Biochemist: The target is the Imm61 family immunity protein from Sinomonas albida: MGPDVFEPDVAAWVGRDGLSVDRDASSGRVVVQDSGGEIRFFLNSLPGGSITVTKSERSGTEQWECDLASTDALNHYFVELCGNSVRLREGLPGRLTFSIRMADIAPHASLRVVPGFENEELRREELTLNGSVVGVFKAWGSDSHWGVKASQYCSVSVKVLMDAYLSGDGAPFGLR

The starting nanobody, numbered sequentially along its chain, is: EVQLVESGGGLVQAGGSLRLSCVASGIGANLDFMAWYRQPPGNERDWVATILFNRLIYADSVKGRFTVSRDNAKNTLYLQMNSLEPEDTATYYCWDVQKEIWGQGTLVTVSS

Modelled complex:
């Protein structure tokens, strides 16, 4: 797996947030990181072609962030991750945010709690959208589901998602 | 192939009301994620309202005056426009956000 897992437009988007897509010298993994290396997102290839994203801060222990089933899911994830910082750097007002409440899940999407994580405060939930697995995302408390957020931003093209972040009113999603 | 056809535009006096329709047809047509935009004469296309699954979202300029709705049995998206002002004069378009398909538009003219 190389840096070309990112579409050219998404690689540029990550750069507009002030991050770079590099290779980690010690592990050979693709890493998305700030200029000082204080925040690093590692892309970990899994059997079957999925990607686990882990994060470290200031060379701390890597923490699981999500699993992504495809490069399309990966590109969507990083567009959303960087999107409000890109807005800020472009001088645009407000934030474009996606609901994390179960009631707002996309049609034809479902979440399933991953076995072995049921009793944790931070649960893991597998998102299926239109019959295909998108990834595994965090859930917290009674009604905080990052898979619901993903069901929304993965429901449109990367182009539509980027255009929304670059619009003054966040259309068609609107601002908070 | 999905097609969107707007209708219901016309001439209306300021303070009046008008209801626009957008009929979606073709294989795969649905109203899960739909938006209304408008283009005033000589200006850029402006966002008006969105149905995002179960959420209704409005631009600040139309909040409280416009209501978006849908009838899934008829594959029809509606825009109810109340308390119309001359500034609402525009060609109104519906947009299927997921399929990235626009309708052809319907002209609304609000006169004094």
């Amino acid at each position: 797996m190389g840096p070309d897992v990112f579409e050219p437009d998404v690689a540029a988007w990550v750069g507009r947030d002030g991050l770079s897509v590099d290779r980690d010298a010690s592990s050979g993994r693709v890493v998305v990181q700030d200029s000082g290396g204080e925040i690093r997102f590692f892309l970990n290839s899994l059997p079957g072609g999925s990607i686990t994203v882990t994060k470290s801060e200031r060379s701390g222990t890597e923490q699981w962030e999500c699993d992504l089933a495809s490069t399309d899911a990966l590109n969507h994830y990083f567009v959303e991750l960087c999107g409000n910082s890109v807005r800020l750097r472009e001088g645009l007002p407000g934030r474009l945010t996606f609901s994390i409440r179960m009631a707002d899940i996309a049609p034809h999407a479902s979440l399933r709690v991953v076995p072995g994580f049921e009793n944790e405060e931070l649960r893991r939930e597998e998102l299926t959208l239109n019959g295909s697995v998108v990834g595994v995302f965090k859930a917290w408390g009674s009604d905080s589901h990052w898979g619901v957020k993903a069901s929304q931003y993965c429901s449109v093209s990367v182009k539509v998602l980027m255009d929304a972040y670059l619009s003054g009113d966040g259309a068609p999603f609107g601002l908070r | 192939e999905v097609q969107l056809v707007e209708s219901g535009g016309g001439l209306v006096q300021a303070g009046g009301s008008l209801r626009l329709s957008c009929v979606a047809s073709g294989i795969g047509a649905n109203l899960d994620f739909m938006a209304w935009y408008r283009q005033p004469p000589g200006n850029e296309r402006d966002w008006v309202a969105t149905i995002l699954f179960n959420r209704l979202i409005y631009a600040d300029s139309v909040k409280g005056r416009f209501t978006v709705s849908r009838d899934n049995a008829k594959n029809t998206l509606y825009l109810q426009m109340n308390s119309l002002e001359p500034e609402d004069t525009a060609t109104y378009y519906c947009w299927d956000v997921q399929k990235e398909i626009w309708g052809q538009g319907t002209l609304v003219t609000v006169s004094s």

Structural biologist: Every structure and binding outcome here is a computer prediction, not a measurement.

Biochemist: Could p.Thr50Ile with p.Asn54Ser, both in CDR2, boost binding?

Structural biologist: No, predicted binding falls sharply, and the candidate cannot be placed reliably. In the starting design, Thr50 lies against target Pro172 and hydrogen-bonds to its backbone, while Asn54 only grazes target Ala103. Isoleucine lacks the hydroxyl for that bond, a plausible cause, though the edits are not separated.

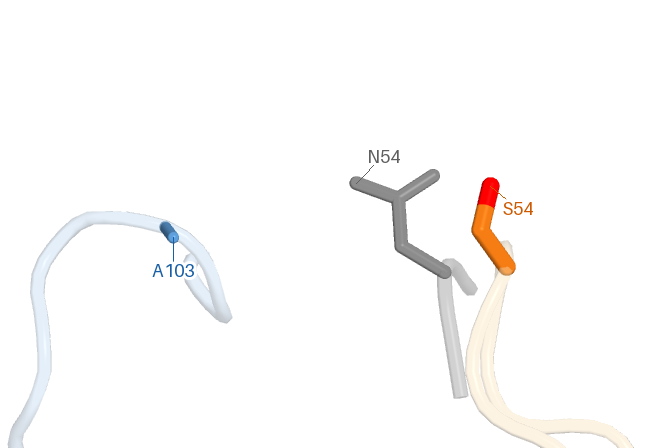
The p.Asn54Ser edit near target Ala103, overlaid on the earlier pose, with the old side chain gray, the new one orange and target residues blue. Throughout, dashed lines are the polar contacts of just the one model drawn; some don't hold up in repeat predictions, and the text doesn't count them.

Biochemist: Would p.Phe53His bind any differently from the current lead?

Structural biologist: Yes, more weakly in the model. This CDR2 phenylalanine rests on target Ala106 and Pro107, whereas the more polar histidine merely brushes Ile105, probably leaving that nonpolar patch poorly covered. Elsewhere, binder Gln98 loses a hydrogen bond, and binder Arg55 approaches the like charge of target Arg176.

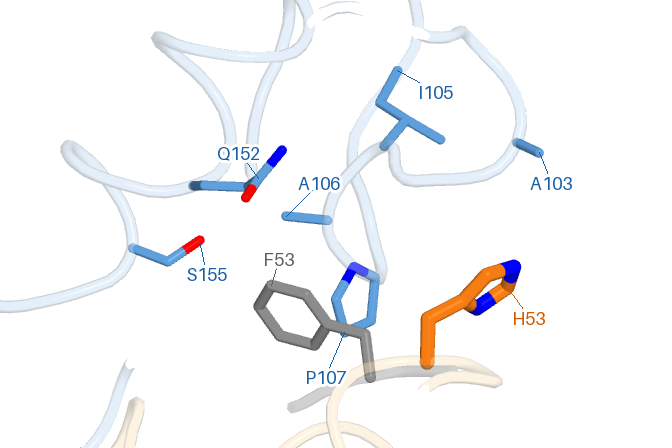
The p.Phe53His edit with target Ile105, Ala106 and Pro107.

Biochemist: Does p.Ile57Thr tend to improve or spoil binding?

Structural biologist: It is predicted to spoil it. Ile57 in CDR2 sits against target Phe173, while threonine hardly reaches that ring or Pro172. A smaller, polar side chain seems a poor partner for the aromatic surface.

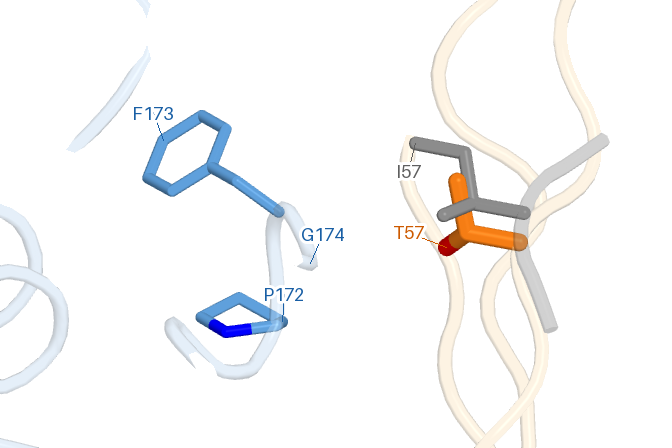
The p.Ile57Thr edit with target Pro172, Phe173 and Gly174.

Biochemist: Assess whether p.Gln98Leu with p.Glu100Asn, in CDR3, damages binding.

Structural biologist: It does; modelled binding suffers. Leu98 touches target Ser155 but loses glutamine's hydrogen bond to its backbone. Glu100 bonds to target Ser157 and leans on Val160, and the shorter asparagine keeps neither contact. Either loss could matter.

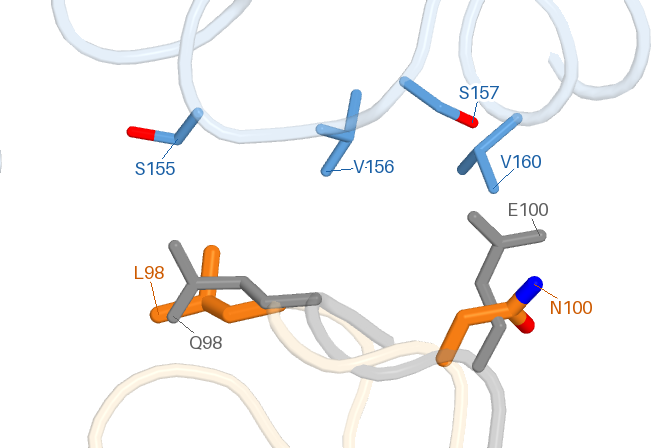
The p.Gln98Leu and p.Glu100Asn edits with target Ser155, Ser157 and Val160.

Biochemist: Does p.Glu100Lys represent an improvement?

Structural biologist: No, a large predicted regression. Lysine still lies along target Val160, but the bond to Ser157 disappears. Since asparagine also misses it, I infer that this site favors glutamate's reach and its ability to accept a hydrogen bond.

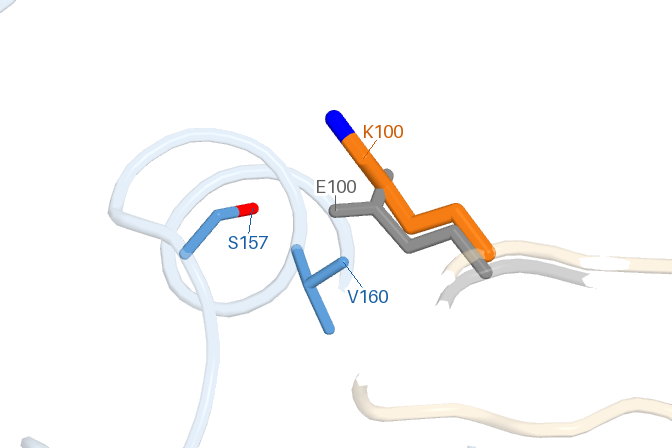
The p.Glu100Lys edit with target Ser157 and Val160.

Biochemist: Could p.Ala35Leu in CDR1 strengthen binding?

Structural biologist: No, it likely weakens binding greatly, and no dependable pose emerges. Ala35 just skims target Pro172. Leucine may be too bulky here, crowding the proline or the binder residues around it.

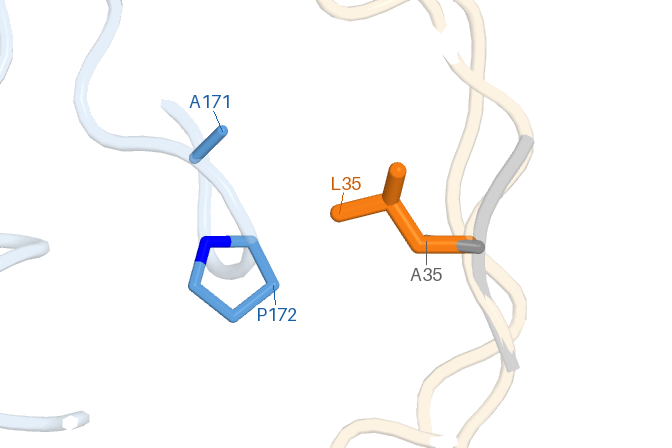
The p.Ala35Leu edit with target Ala171 and Pro172.

Biochemist: Would combining p.Phe53His and p.Gln98Leu make any difference?

Structural biologist: Yes, predicted binding is far weaker, with the binder's placement uncertain. The pair removes both the phenyl ring on target Ala106 and Pro107 and the side chain that bonds to target Ser155. Disturbing two sites together may explain the larger drop than with His53 alone.

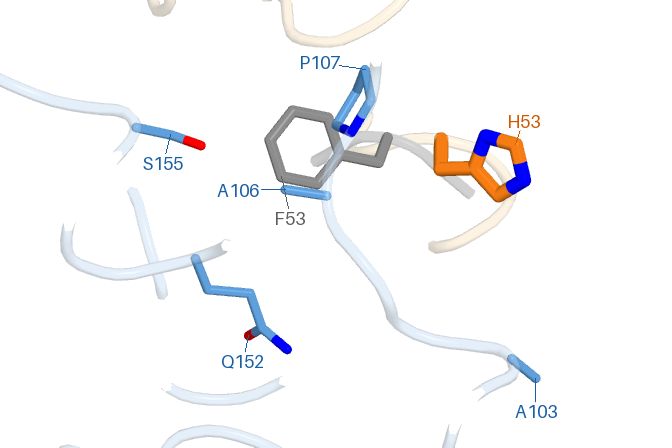
The p.Phe53His edit with target Ala106, Pro107 and Ser155.

Biochemist: Does p.Phe33Leu with p.Val97Leu help or hurt?

Structural biologist: It hurts, according to the prediction. In CDR1, Phe33 contacts target Val156, Pro172 and Phe173, but leucine meets Ser155 instead. In CDR3, Leu97 keeps valine's contact with target Pro172 and adds Phe173, while binder Trp95 loses Pro172. The hydrophobic cluster appears to fit less well, though I cannot blame either edit alone.

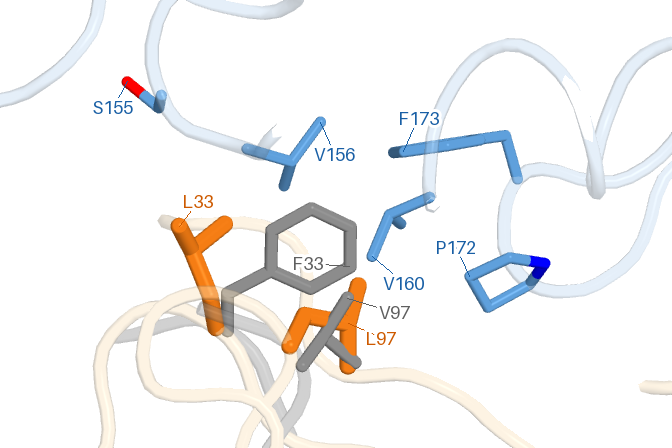
The p.Val97Leu and p.Phe33Leu edits with target Ser155, Val156, Pro172 and Phe173.

Biochemist: Assess whether p.Asp32Trp with p.Phe53Gly harms binding.

Structural biologist: It doesn't; predicted binding improves, and this becomes the current lead. Asp32 in CDR1 touches only target Pro107, whereas tryptophan spreads over Ala106, Pro107 and Ser155. Gly53 makes no lasting contact. The indole may take over the patch that Phe53 vacates, and suit it better than a carboxylate does.

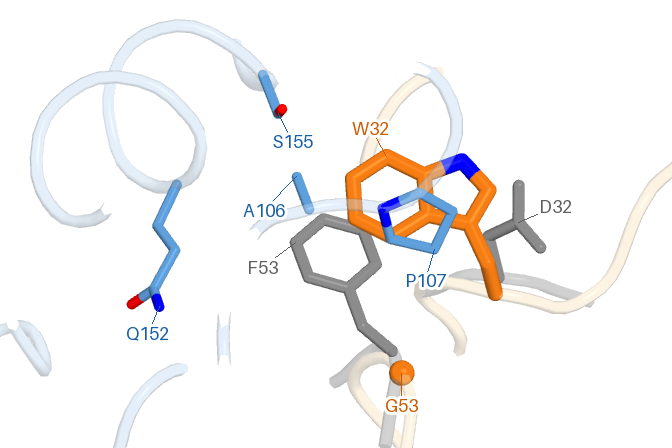
The p.Asp32Trp and p.Phe53Gly edits with target Ala106, Pro107 and Ser155.

Biochemist: Is p.Ile57Leu an improvement on that?

Structural biologist: No, it is a computed regression. Leucine is as large and as hydrophobic as isoleucine, yet only grazes target Pro172 and Phe173. Shape therefore seems to matter as well as hydrophobicity.

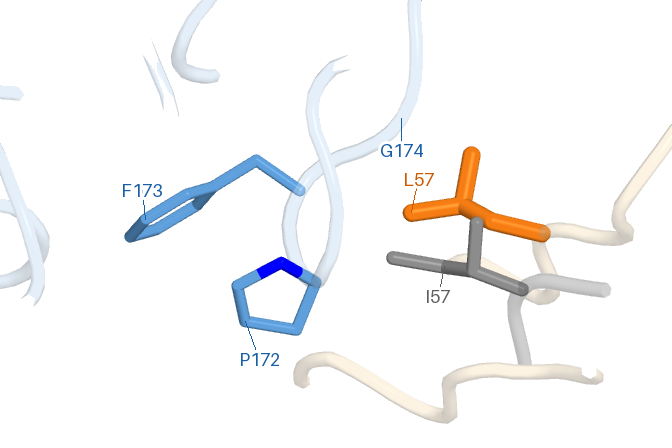
The p.Ile57Leu edit with target Pro172, Phe173 and Gly174.

Biochemist: Could p.Gly53Gln with p.Ile57Val boost binding?

Structural biologist: No, it likely reduces it. Unlike glycine, Gln53 contacts target Asp104 and hydrogen-bonds to the backbone of Ile105. But Val57, one carbon shorter than isoleucine, only skims target Phe173 and Gly174. That echoes the other replacements at 57, although glutamine's own effect is unresolved.

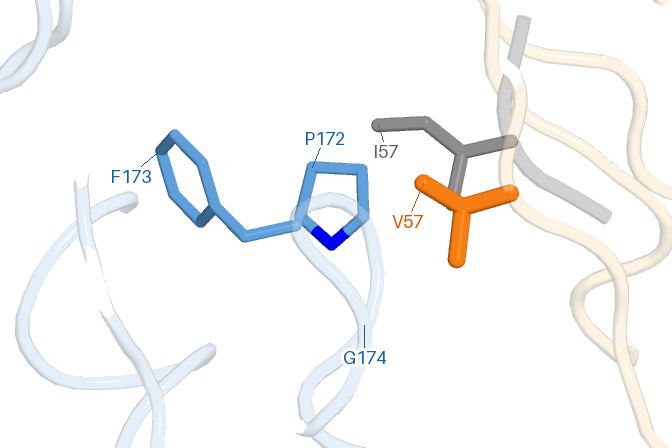
The p.Ile57Val edit with target Pro172, Phe173 and Gly174.

Biochemist: Would p.Phe33Tyr with p.Gln98His bind differently from the current lead?

Structural biologist: Yes, much more weakly in the model, which finds no trustworthy arrangement. In this lead, Gln98 only brushes target Asn130 and Ser155, while Phe33 nestles against Val156, Pro172 and Phe173. Tyrosine's hydroxyl may be unwelcome in those nonpolar surroundings, but histidine could contribute too.

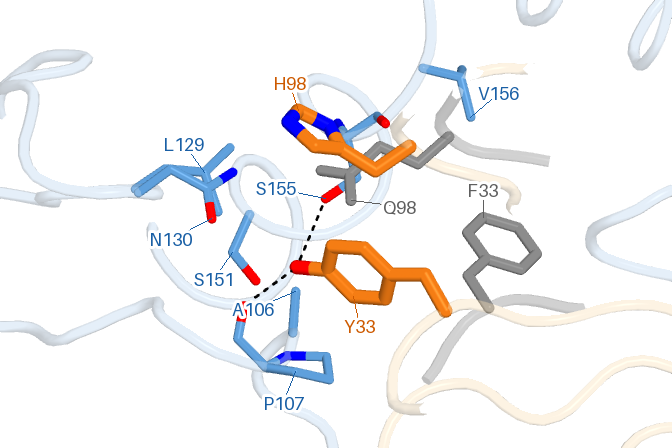
The p.Phe33Tyr and p.Gln98His edits with target Asn130, Ser155 and Val156.

Biochemist: Does p.Gly53Phe tend to improve or spoil binding?

Structural biologist: Neither, by the prediction, so Gly53 stays. The restored ring meets target Ala106, Pro107 and Gln152, but binder Trp32 loses Ala106, suggesting that the rings overlap in function. This candidate differs from the start only by Trp32, which points to tryptophan as the source of the earlier gain.

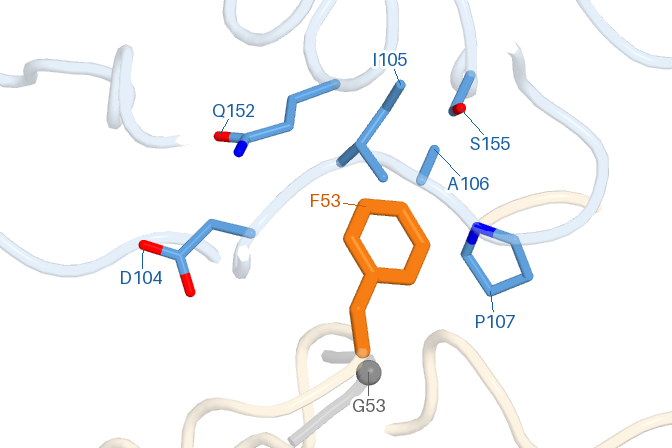
The p.Gly53Phe edit with target Ala106, Pro107 and Gln152.

Biochemist: Assess whether p.Val97Ile with p.Gln98Val damages binding.

Structural biologist: It doesn't; predicted binding is about level, and the current lead stands. Ile97 preserves the contact with target Pro172, and Val98 touches Ser155 only lightly, much as glutamine does here. Binder Phe33 loses target Pro172 and Phe173, while binder Leu52 gains Phe173, so the shifts may offset one another.

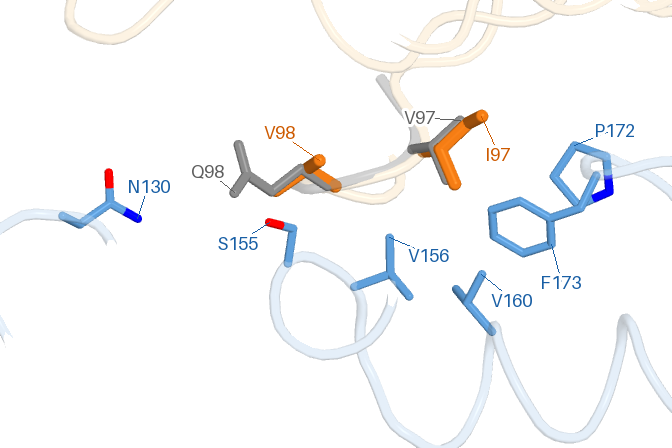
The p.Val97Ile and p.Gln98Val edits with target Ser155, Pro172 and Phe173.

Biochemist: Does p.Thr50Ile with p.Arg55Tyr represent an improvement?

Structural biologist: No, a steep predicted regression, without a credible pose. Arg55 in CDR2 has only glancing contacts with target Asp104, Gln152 and Phe173. Both candidates carrying Ile50 fare badly, which casts suspicion on losing threonine's bond to target Pro172, though that edit never appears alone.

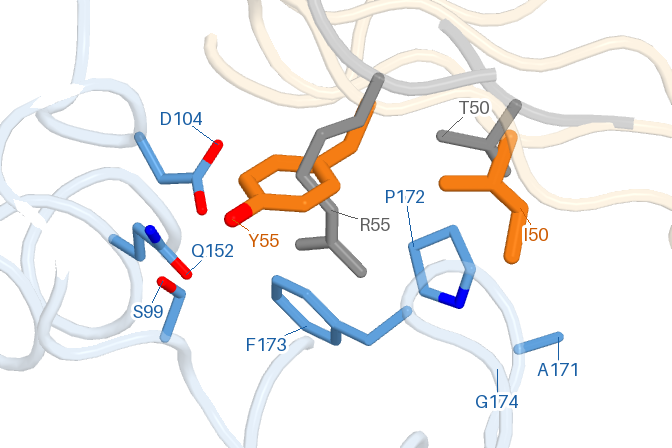
The p.Arg55Tyr and p.Thr50Ile edits, overlaid on the earlier pose, with target Asp104, Gln152, Pro172 and Phe173.

Biochemist: Could p.Phe33Ile strengthen binding?

Structural biologist: Yes, it likely does, and it becomes the current lead. Isoleucine keeps target Phe173 but gives up Val156 and Pro172, so the contacts do not explain the gain. Perhaps a compact, beta-branched side chain fits more comfortably.

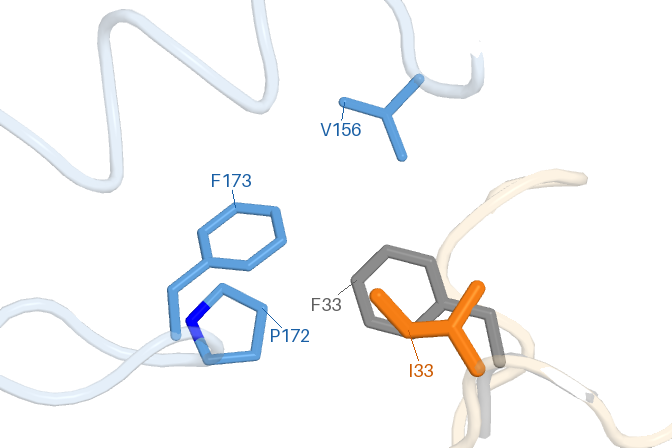
The p.Phe33Ile edit with target Val156, Pro172 and Phe173.

Biochemist: Would p.Ile33Tyr with p.Asn54Ser change binding?

Structural biologist: Yes, it is predicted to be far weaker. Tyr33 leaves target Phe173 for Pro107 and Ser155, while binder Trp32 loses Ala106 and Ser155. Ser54, like asparagine, stays at the fringe near target Ala103. Tyrosine may be displacing tryptophan, though neither edit is isolated.

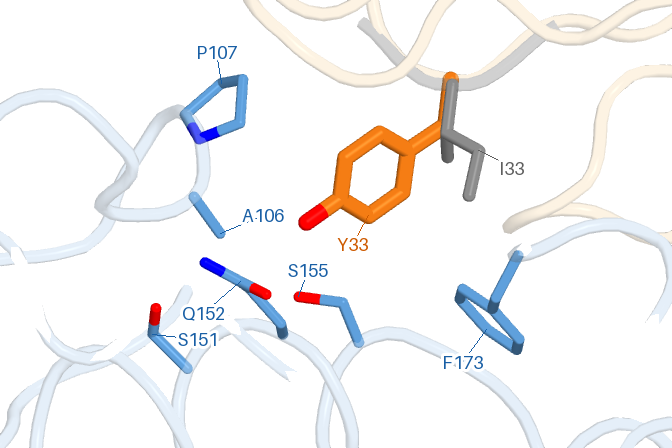
The p.Ile33Tyr edit with target Ala106, Pro107, Ser155 and Phe173.

Biochemist: Does p.Gly53Phe with p.Lys99Arg help or hurt?

Structural biologist: It helps in the model, and both edits are kept. Phe53 covers target Ala106, Pro107, His108 and Gln152, where glycine offers nothing steady. Binder Trp32 trades Ala106 and Ser155 for His108, and binder Leu52 takes over target Phe173 from Ile33. Neither lysine nor arginine at CDR3 position 99 holds a stable contact. Phe53 was neutral earlier, so the gain could reflect its pairing with Ile33 or an indirect effect of Arg99.

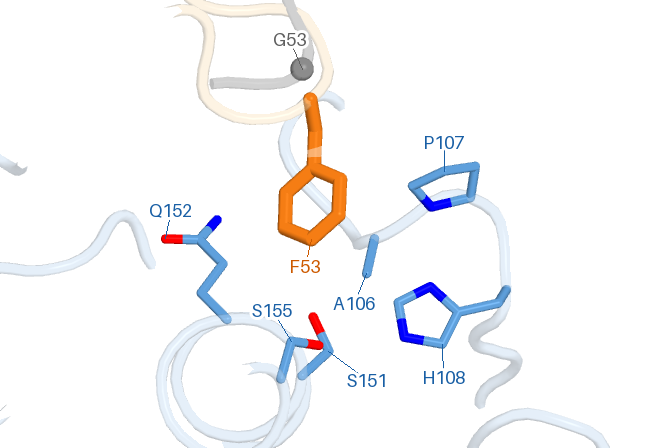
The p.Gly53Phe edit with target Ala106, Pro107, His108 and Gln152.

Biochemist: Which design is best overall?

Structural biologist: That last candidate, which differs from the start by p.Asp32Trp, p.Phe33Ile and p.Lys99Arg. Its predicted binding is far better, and its interface is modelled with confidence. Its sequence is: EVQLVESGGGLVQAGGSLRLSCVASGIGANLWIMAWYRQPPGNERDWVATILFNRLIYADSVKGRFTVSRDNAKNTLYLQMNSLEPEDTATYYCWDVQREIWGQGTLVTVSS

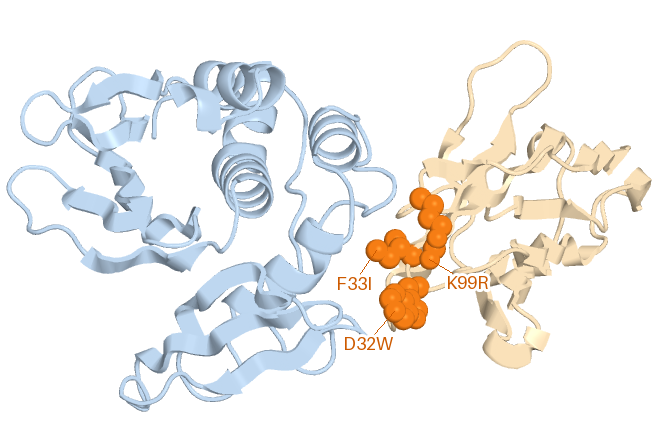
The final complex, with the target pale blue, the binder pale orange and side chains that differ from the start as orange spheres.

Biochemist: What does this target want from a binder?

Structural biologist: The predictions favor hydrophobic cover over two target loops. Around target Pro172 and Phe173, that comes from binder framework residue Trp47 together with Leu52, Ile57, Trp95 and Val97, with isoleucine preferred at 57. Around target Pro107 and His108, they favor a large aromatic at binder position 32, joined in the best design by Phe53. Position 33 does better with isoleucine than phenylalanine.

They also favor keeping two hydrogen bonds, from binder Thr50 to the backbone of target Pro172 and from binder Glu100 to target Ser157. Binder Gln98 bonds to the backbone of target Ser155 but looks more replaceable.

The edits to avoid are leucine at binder position 35, histidine at 53, threonine or leucine at 57, and lysine at 100. Isoleucine at 50, tyrosine at 33 and valine at 57 also look unfavorable, though they appear only alongside other edits.